The site on this ferritin-like domain-containing protein from Methylorubrum posed an awkward chemical problem: a helical surface where glycines offered little to grip and the few greasy side chains lay among acids and bases. The binder facing it was a nanobody. All the structures and binding effects here were computed, and would need experiments to confirm them.

Target: MSAPGSLKDVYLDEMKDLWSANDQMTRAVQQLSDQASEPKLKQMLQDAVGGIGKHTDILKSLIEENGGTTSPEHCKGMEGLVTEALKHGIKEAPSDGRLRDVQIIAQYQRMSHYGLAGFGSAAAYAKALGKTDQESKLKTAVSEIYKGDEFASRLAESVERAAA

Starting nanobody: QVQLVESGGGLVQPGGSLRLSCAASGFTISNFAVGWYRQAPGKQRELVARFYNSSTTKYADSVKGRFTISGDNAKNTVYLQMNSLKPEDTAVYYCNAREFFKGLLDDEYDYWGQGTQVTVSS

Numbering runs sequentially along each chain, without an antibody scheme. Names such as G50 always mean target residues, while nanobody residues go by position.

The first design changed F to R at position 101 and Y to Q at 109, both in CDR3. The phenylalanine had lain against A48, G51, H55, E144 and G148; the tyrosine had no regular partner. Predicted binding weakened sharply relative to the start, and no reliable pose emerged. A charge probably suited the ring's snug site poorly, though the two substitutions were not separated.

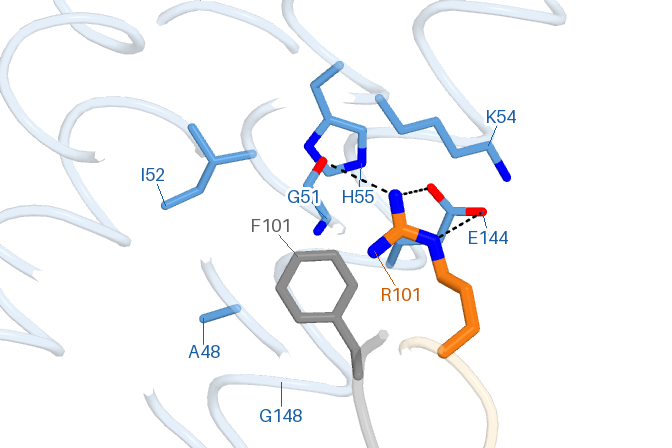
F to R at position 101 near G51, H55 and E144, with the old side chain gray, the new orange and target residues blue. The close-ups each come from a single predicted structure, whose polar contacts are dashed; the description keeps to bonds found in a majority of the models.

Next came N to T at position 53 in CDR2, where asparagine had grazed G50, G53, K54 and D57. The result was a decline in predicted binding, with no dependable pose. Such light contacts hardly explained it; perhaps asparagine helped shape the loop.

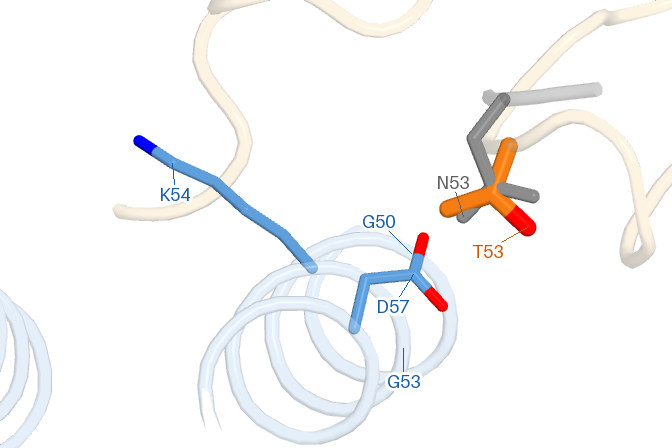
N to T at position 53, beside G50, G53, K54 and D57.

Three CDR3 substitutions followed: R to T at position 98, F to P at 100 and D to E at 110. The arginine had hydrogen-bonded to Q43 and formed a salt bridge with D47, the phenylalanine had covered G50, G51 and K54, and the aspartate had brushed Q43. With these installed, the nanobody was modelled as a far inferior binder and could not be placed confidently. Losing both an ion pair and a ring was the likely cost.

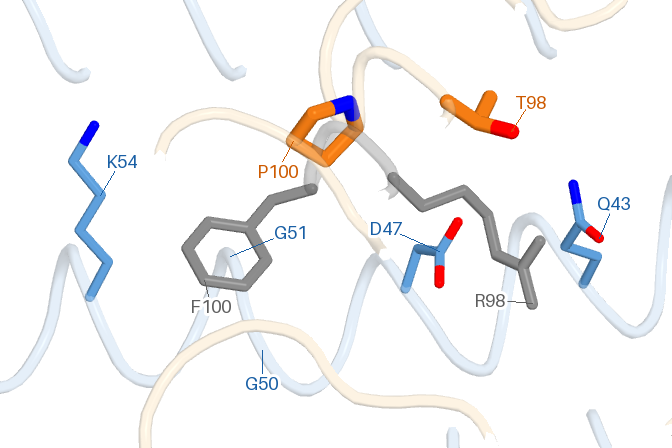
R to T at position 98 and F to P at 100, with Q43, D47, G50 and G51.

Another design changed only K to N at position 102, where lysine had rested on F151. Computed binding fell steeply and the pose became uncertain. Short, polar asparagine presumably could not replace the lysine's hydrocarbon stem.

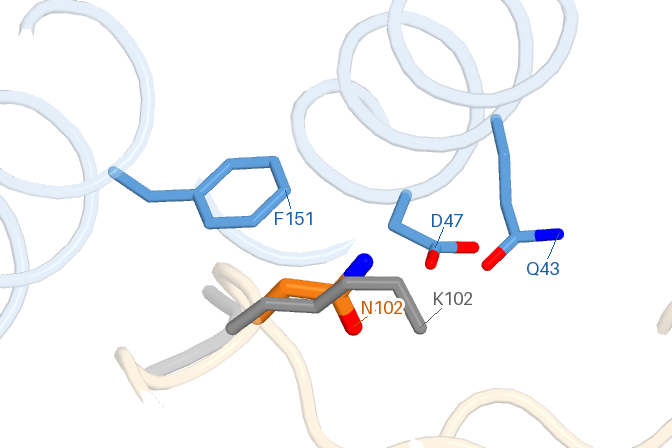
K to N at position 102, with Q43, D47 and F151.

F to Y at position 101 was then combined with K to R at 102 and Y to L at 109, altering the ring by G51 and H55, the contact with F151 and a residue without a partner. This brought a large predicted decline and no trustworthy pose. There may have been no room for a hydroxyl at 101, but any of the three could have been responsible.

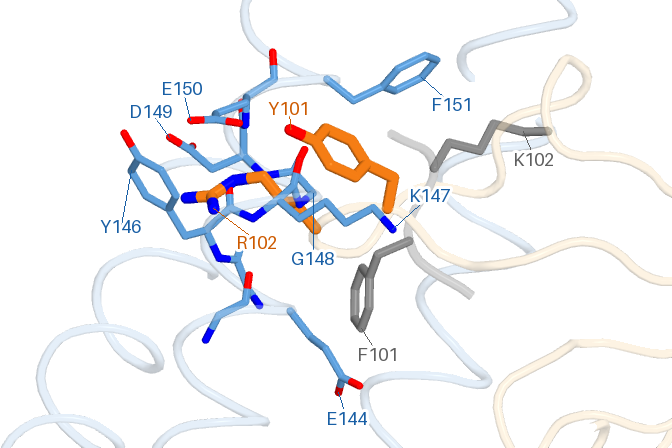
F to Y at position 101 and K to R at 102, laid onto the earlier pose near E144, K147 and F151.

At position 103, which had only skimmed K147, G became W. The nanobody proved a much poorer binder in the model, without a credible pose. The indole may have crowded the interface, or the loop may have needed glycine's backbone freedom.

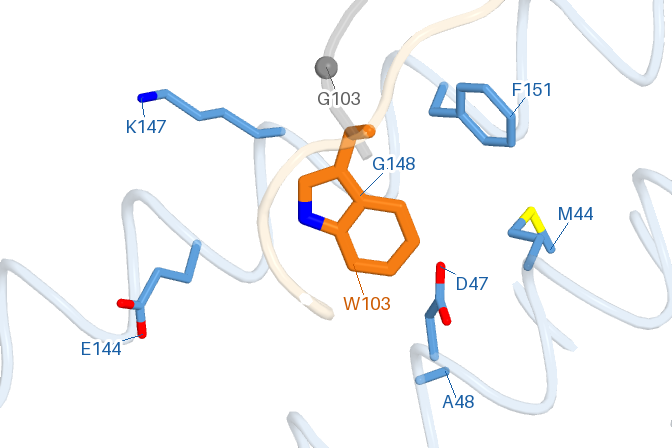
G to W at position 103, with M44, D47, K147 and F151.

D to E at position 106 lengthened a CDR3 acid that had no lasting target contact. Predicted binding was essentially unchanged, and the starting sequence was kept. The glutamate did form a salt bridge with K147, but exposed ion pairs often barely repay the water they displace.

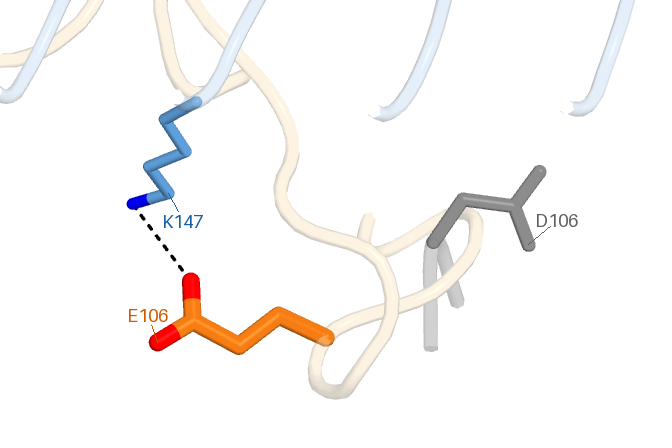
D to E at position 106 beside K147, with the old binder laid onto the new pose.

The next design carried F to Y at position 32 in CDR1, T to F at 56 in CDR2 and K to L at 102. The first had no steady contact, the second had grazed V49, and the third had leaned on F151. Predicted binding improved, making this the best design so far. The new phenylalanine packed against Q30, Q46 and V49, while the leucine lightly touched K147 and F151 and position 32 stayed uninvolved. The tyrosine at 52 gained a hydrogen bond to D47, and the asparagine at 31 traded its hydrogen bond to K54 for packing. The added ring was a plausible, though unisolated, source of the gain. Evidently position 102 did not require a charge.

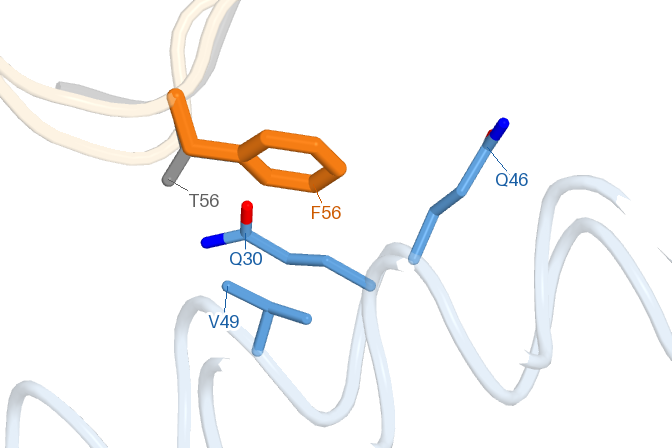
T to F at position 56 against Q30, Q46 and V49, with the old binder laid onto the new pose.

On that background, F became L at position 100, whose ring had spread over D47, G50, G51 and K54. The model gave a far inferior binder with no convincing pose. Glycines leave the helix backbone exposed, and a flat ring probably covered it better than branched leucine could.

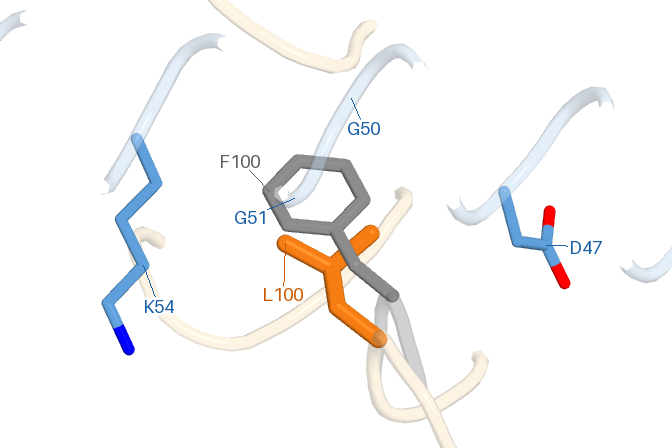
F to L at position 100, over D47, G50, G51 and K54.

E to K at position 108 reversed a CDR3 charge with no regular target partner. Computed binding strengthened greatly, and this became the best design so far. The lysine found no partner either, but the leucines at 102 and 105 now packed on K147. Meanwhile, position 52 lost its hydrogen bond to D47, the rings at 100 and 101 lost K54 and A48 respectively, and the glutamate at 99 came near the like-charged E144. The contacts did not readily explain the gain; loop shape or longer-range electrostatics might have.

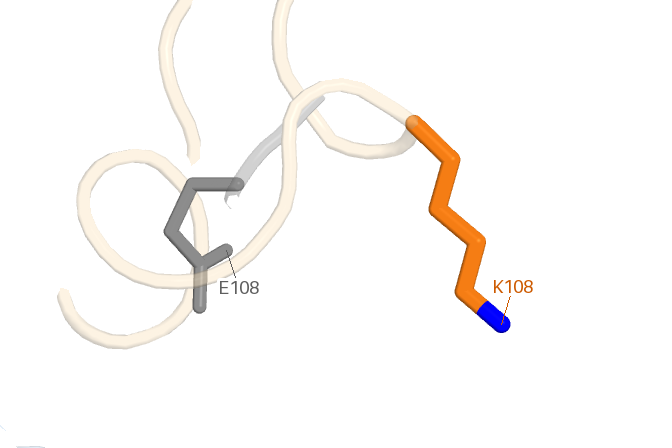
E to K at position 108, with the old binder laid onto the new pose and no target residue close enough to draw.

N to Y at position 53 enlarged a residue then just brushing V49 and G50. What followed was a steep decline in predicted binding. Yet the tyrosine packed on G50, G53, K54 and D57 and hydrogen-bonded to D57, while position 56 lost Q46. The extra contacts did not pay, and as with threonine, the loop may have missed its asparagine.

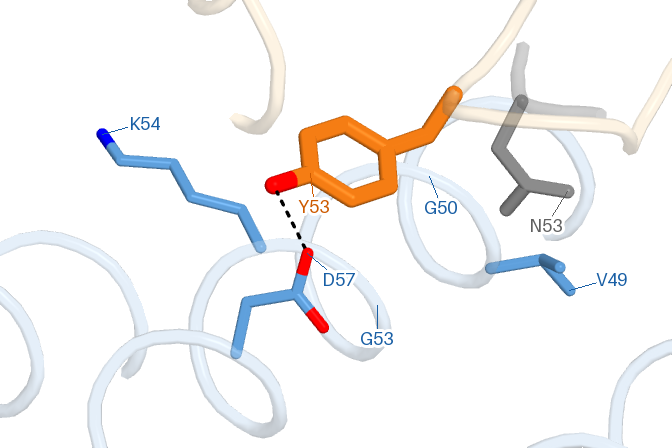
N to Y at position 53, with V49, G50, G53, K54 and D57.

Then came N to D at position 31, F to L at 56 and K to N at 58. These had respectively packed on K54, covered Q30, Q46 and V49, and formed a salt bridge with D34. With all three installed, the binder was predicted to be inferior. The aspartate still touched K54, but the leucine no longer reached Q30, and position 58 exchanged its ion pair for a hydrogen bond to Q46. Either CDR2 loss could have mattered.

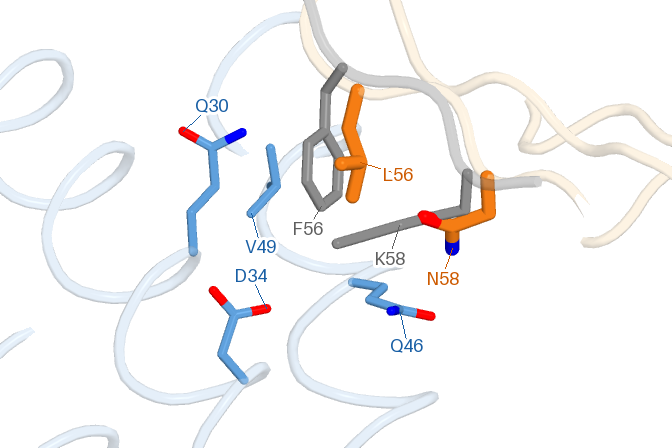
F to L at position 56 and K to N at 58, with Q30, D34, Q46 and V49.

Another design changed F to P at position 100, L to P at 102 and L to T at 104. Position 100 had covered D47, G50 and G51, 102 had touched K147, and 104 had lain against Q43, M44 and F151. Modelled binding weakened drastically and the nanobody shifted. The first proline kept only G50, the second moved to M44, D47 and A48, and the threonine lost steady contact. The prolines probably reshaped a loop that had also surrendered much hydrophobic surface.

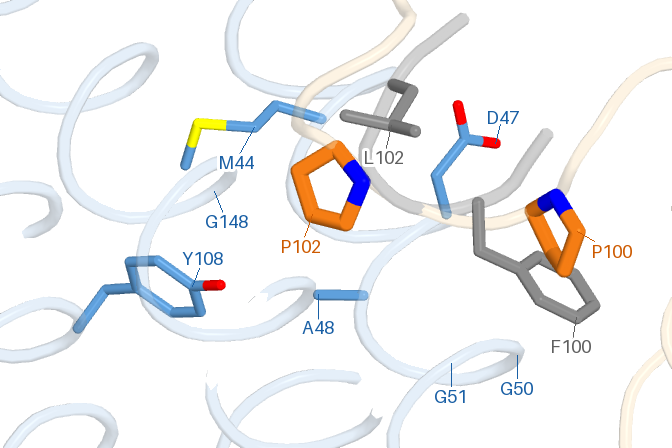
F to P at position 100 and L to P at 102, with M44, D47, A48 and G50.

Y to P at position 52 came with S to A at 55 and L to V at 102. The tyrosine had hydrogen-bonded to Q46 and packed on Q46 and D47, the serine had no partner, and the leucine had met K147. The set produced a large predicted decline and no reliable pose. Proline lacked tyrosine's ring and hydroxyl, and valine lacked leucine's reach, so either might have contributed.

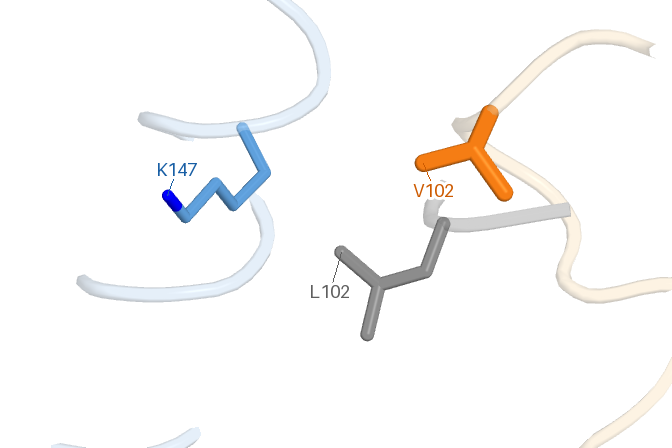
L to V at position 102 near K147, laid onto the earlier pose.

Y to N at position 52, R to I at 98 and F to I at 100 together replaced three residues touching D47, including its salt-bridge partner. The nanobody came out a far weaker binder in the calculation, with its placement uncertain. Removing two rings and a charge probably stripped the middle of the interface.

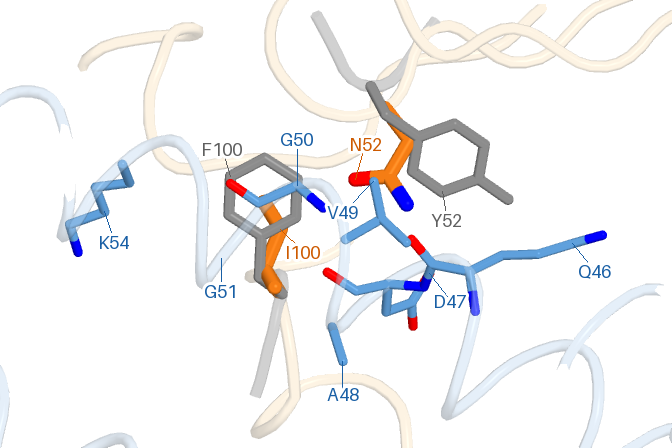
Y to N at position 52 and F to I at 100, laid onto the earlier pose near Q46, D47, G50 and G51.

L to V at position 105 shortened a side chain that had packed on K147 and F151. Predicted binding weakened. The valine made no steady contact and position 102 also lost K147, which suggested that leucine's length held this edge of the loop down.

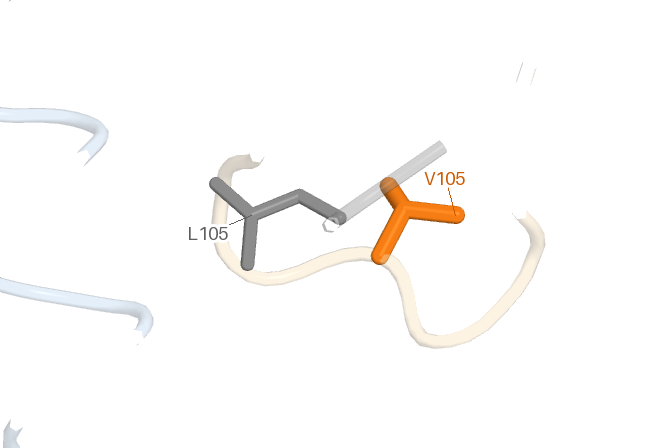
L to V at position 105, with the old binder laid onto the new pose and no target residue close enough to draw.

S to R at position 54 and D to Y at 110 altered two residues without steady target contacts. The pair brought an improvement in predicted binding and was kept. Neither new side chain engaged the target, so contacts offered no explanation. As at position 108, the nanobody became more positive, which may have helped.

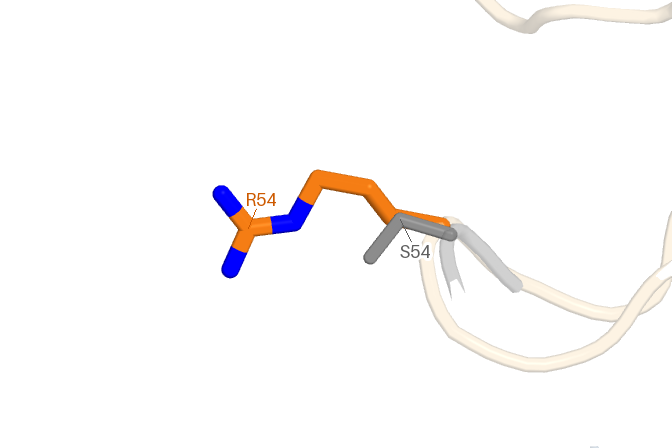
S to R at position 54, with no target residue close enough to draw.

That design was the best overall, with a confidently modelled interface and far better predicted binding than the start. It carried new residues at positions 32 (Y), 54 (R), 56 (F), 102 (L), 108 (K) and 110 (Y).

Final nanobody: QVQLVESGGGLVQPGGSLRLSCAASGFTISNYAVGWYRQAPGKQRELVARFYNRSFTKYADSVKGRFTISGDNAKNTVYLQMNSLKPEDTAVYYCNAREFFLGLLDDKYYYWGQGTQVTVSS

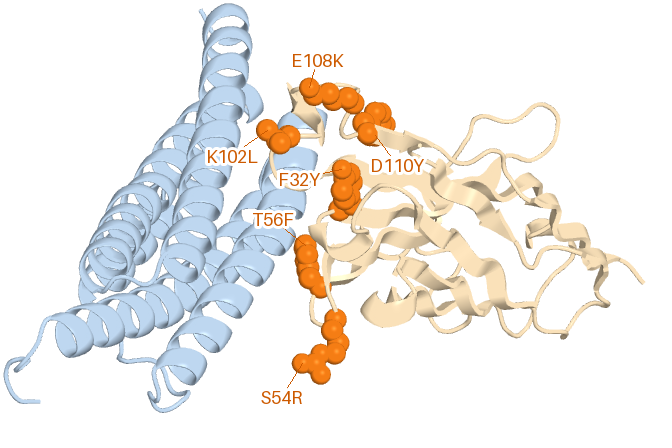
The final complex, with the target pale blue, the binder pale orange and side chains differing from the start as orange spheres.

For this target, the predictions favored flat rings over the glycine patch: phenylalanine at 100 on G50 and G51, and another at 101 by G51, H55 and E144. The favored design also placed tyrosine 52 and phenylalanine 56 around Q46, arginine 98 against D47 and lysine 58 against D34, although none of these, nor 101, was tested alone. Leucines at 102, 104 and 105 covered M44, F151 and the stem of K147, and more positive charge just outside the interface appeared helpful. The predictions argued against shortening the side chains at 102 and 105, putting bulk on glycine 103 or replacing asparagine 53, and designs with new prolines in the contact loops fared poorly.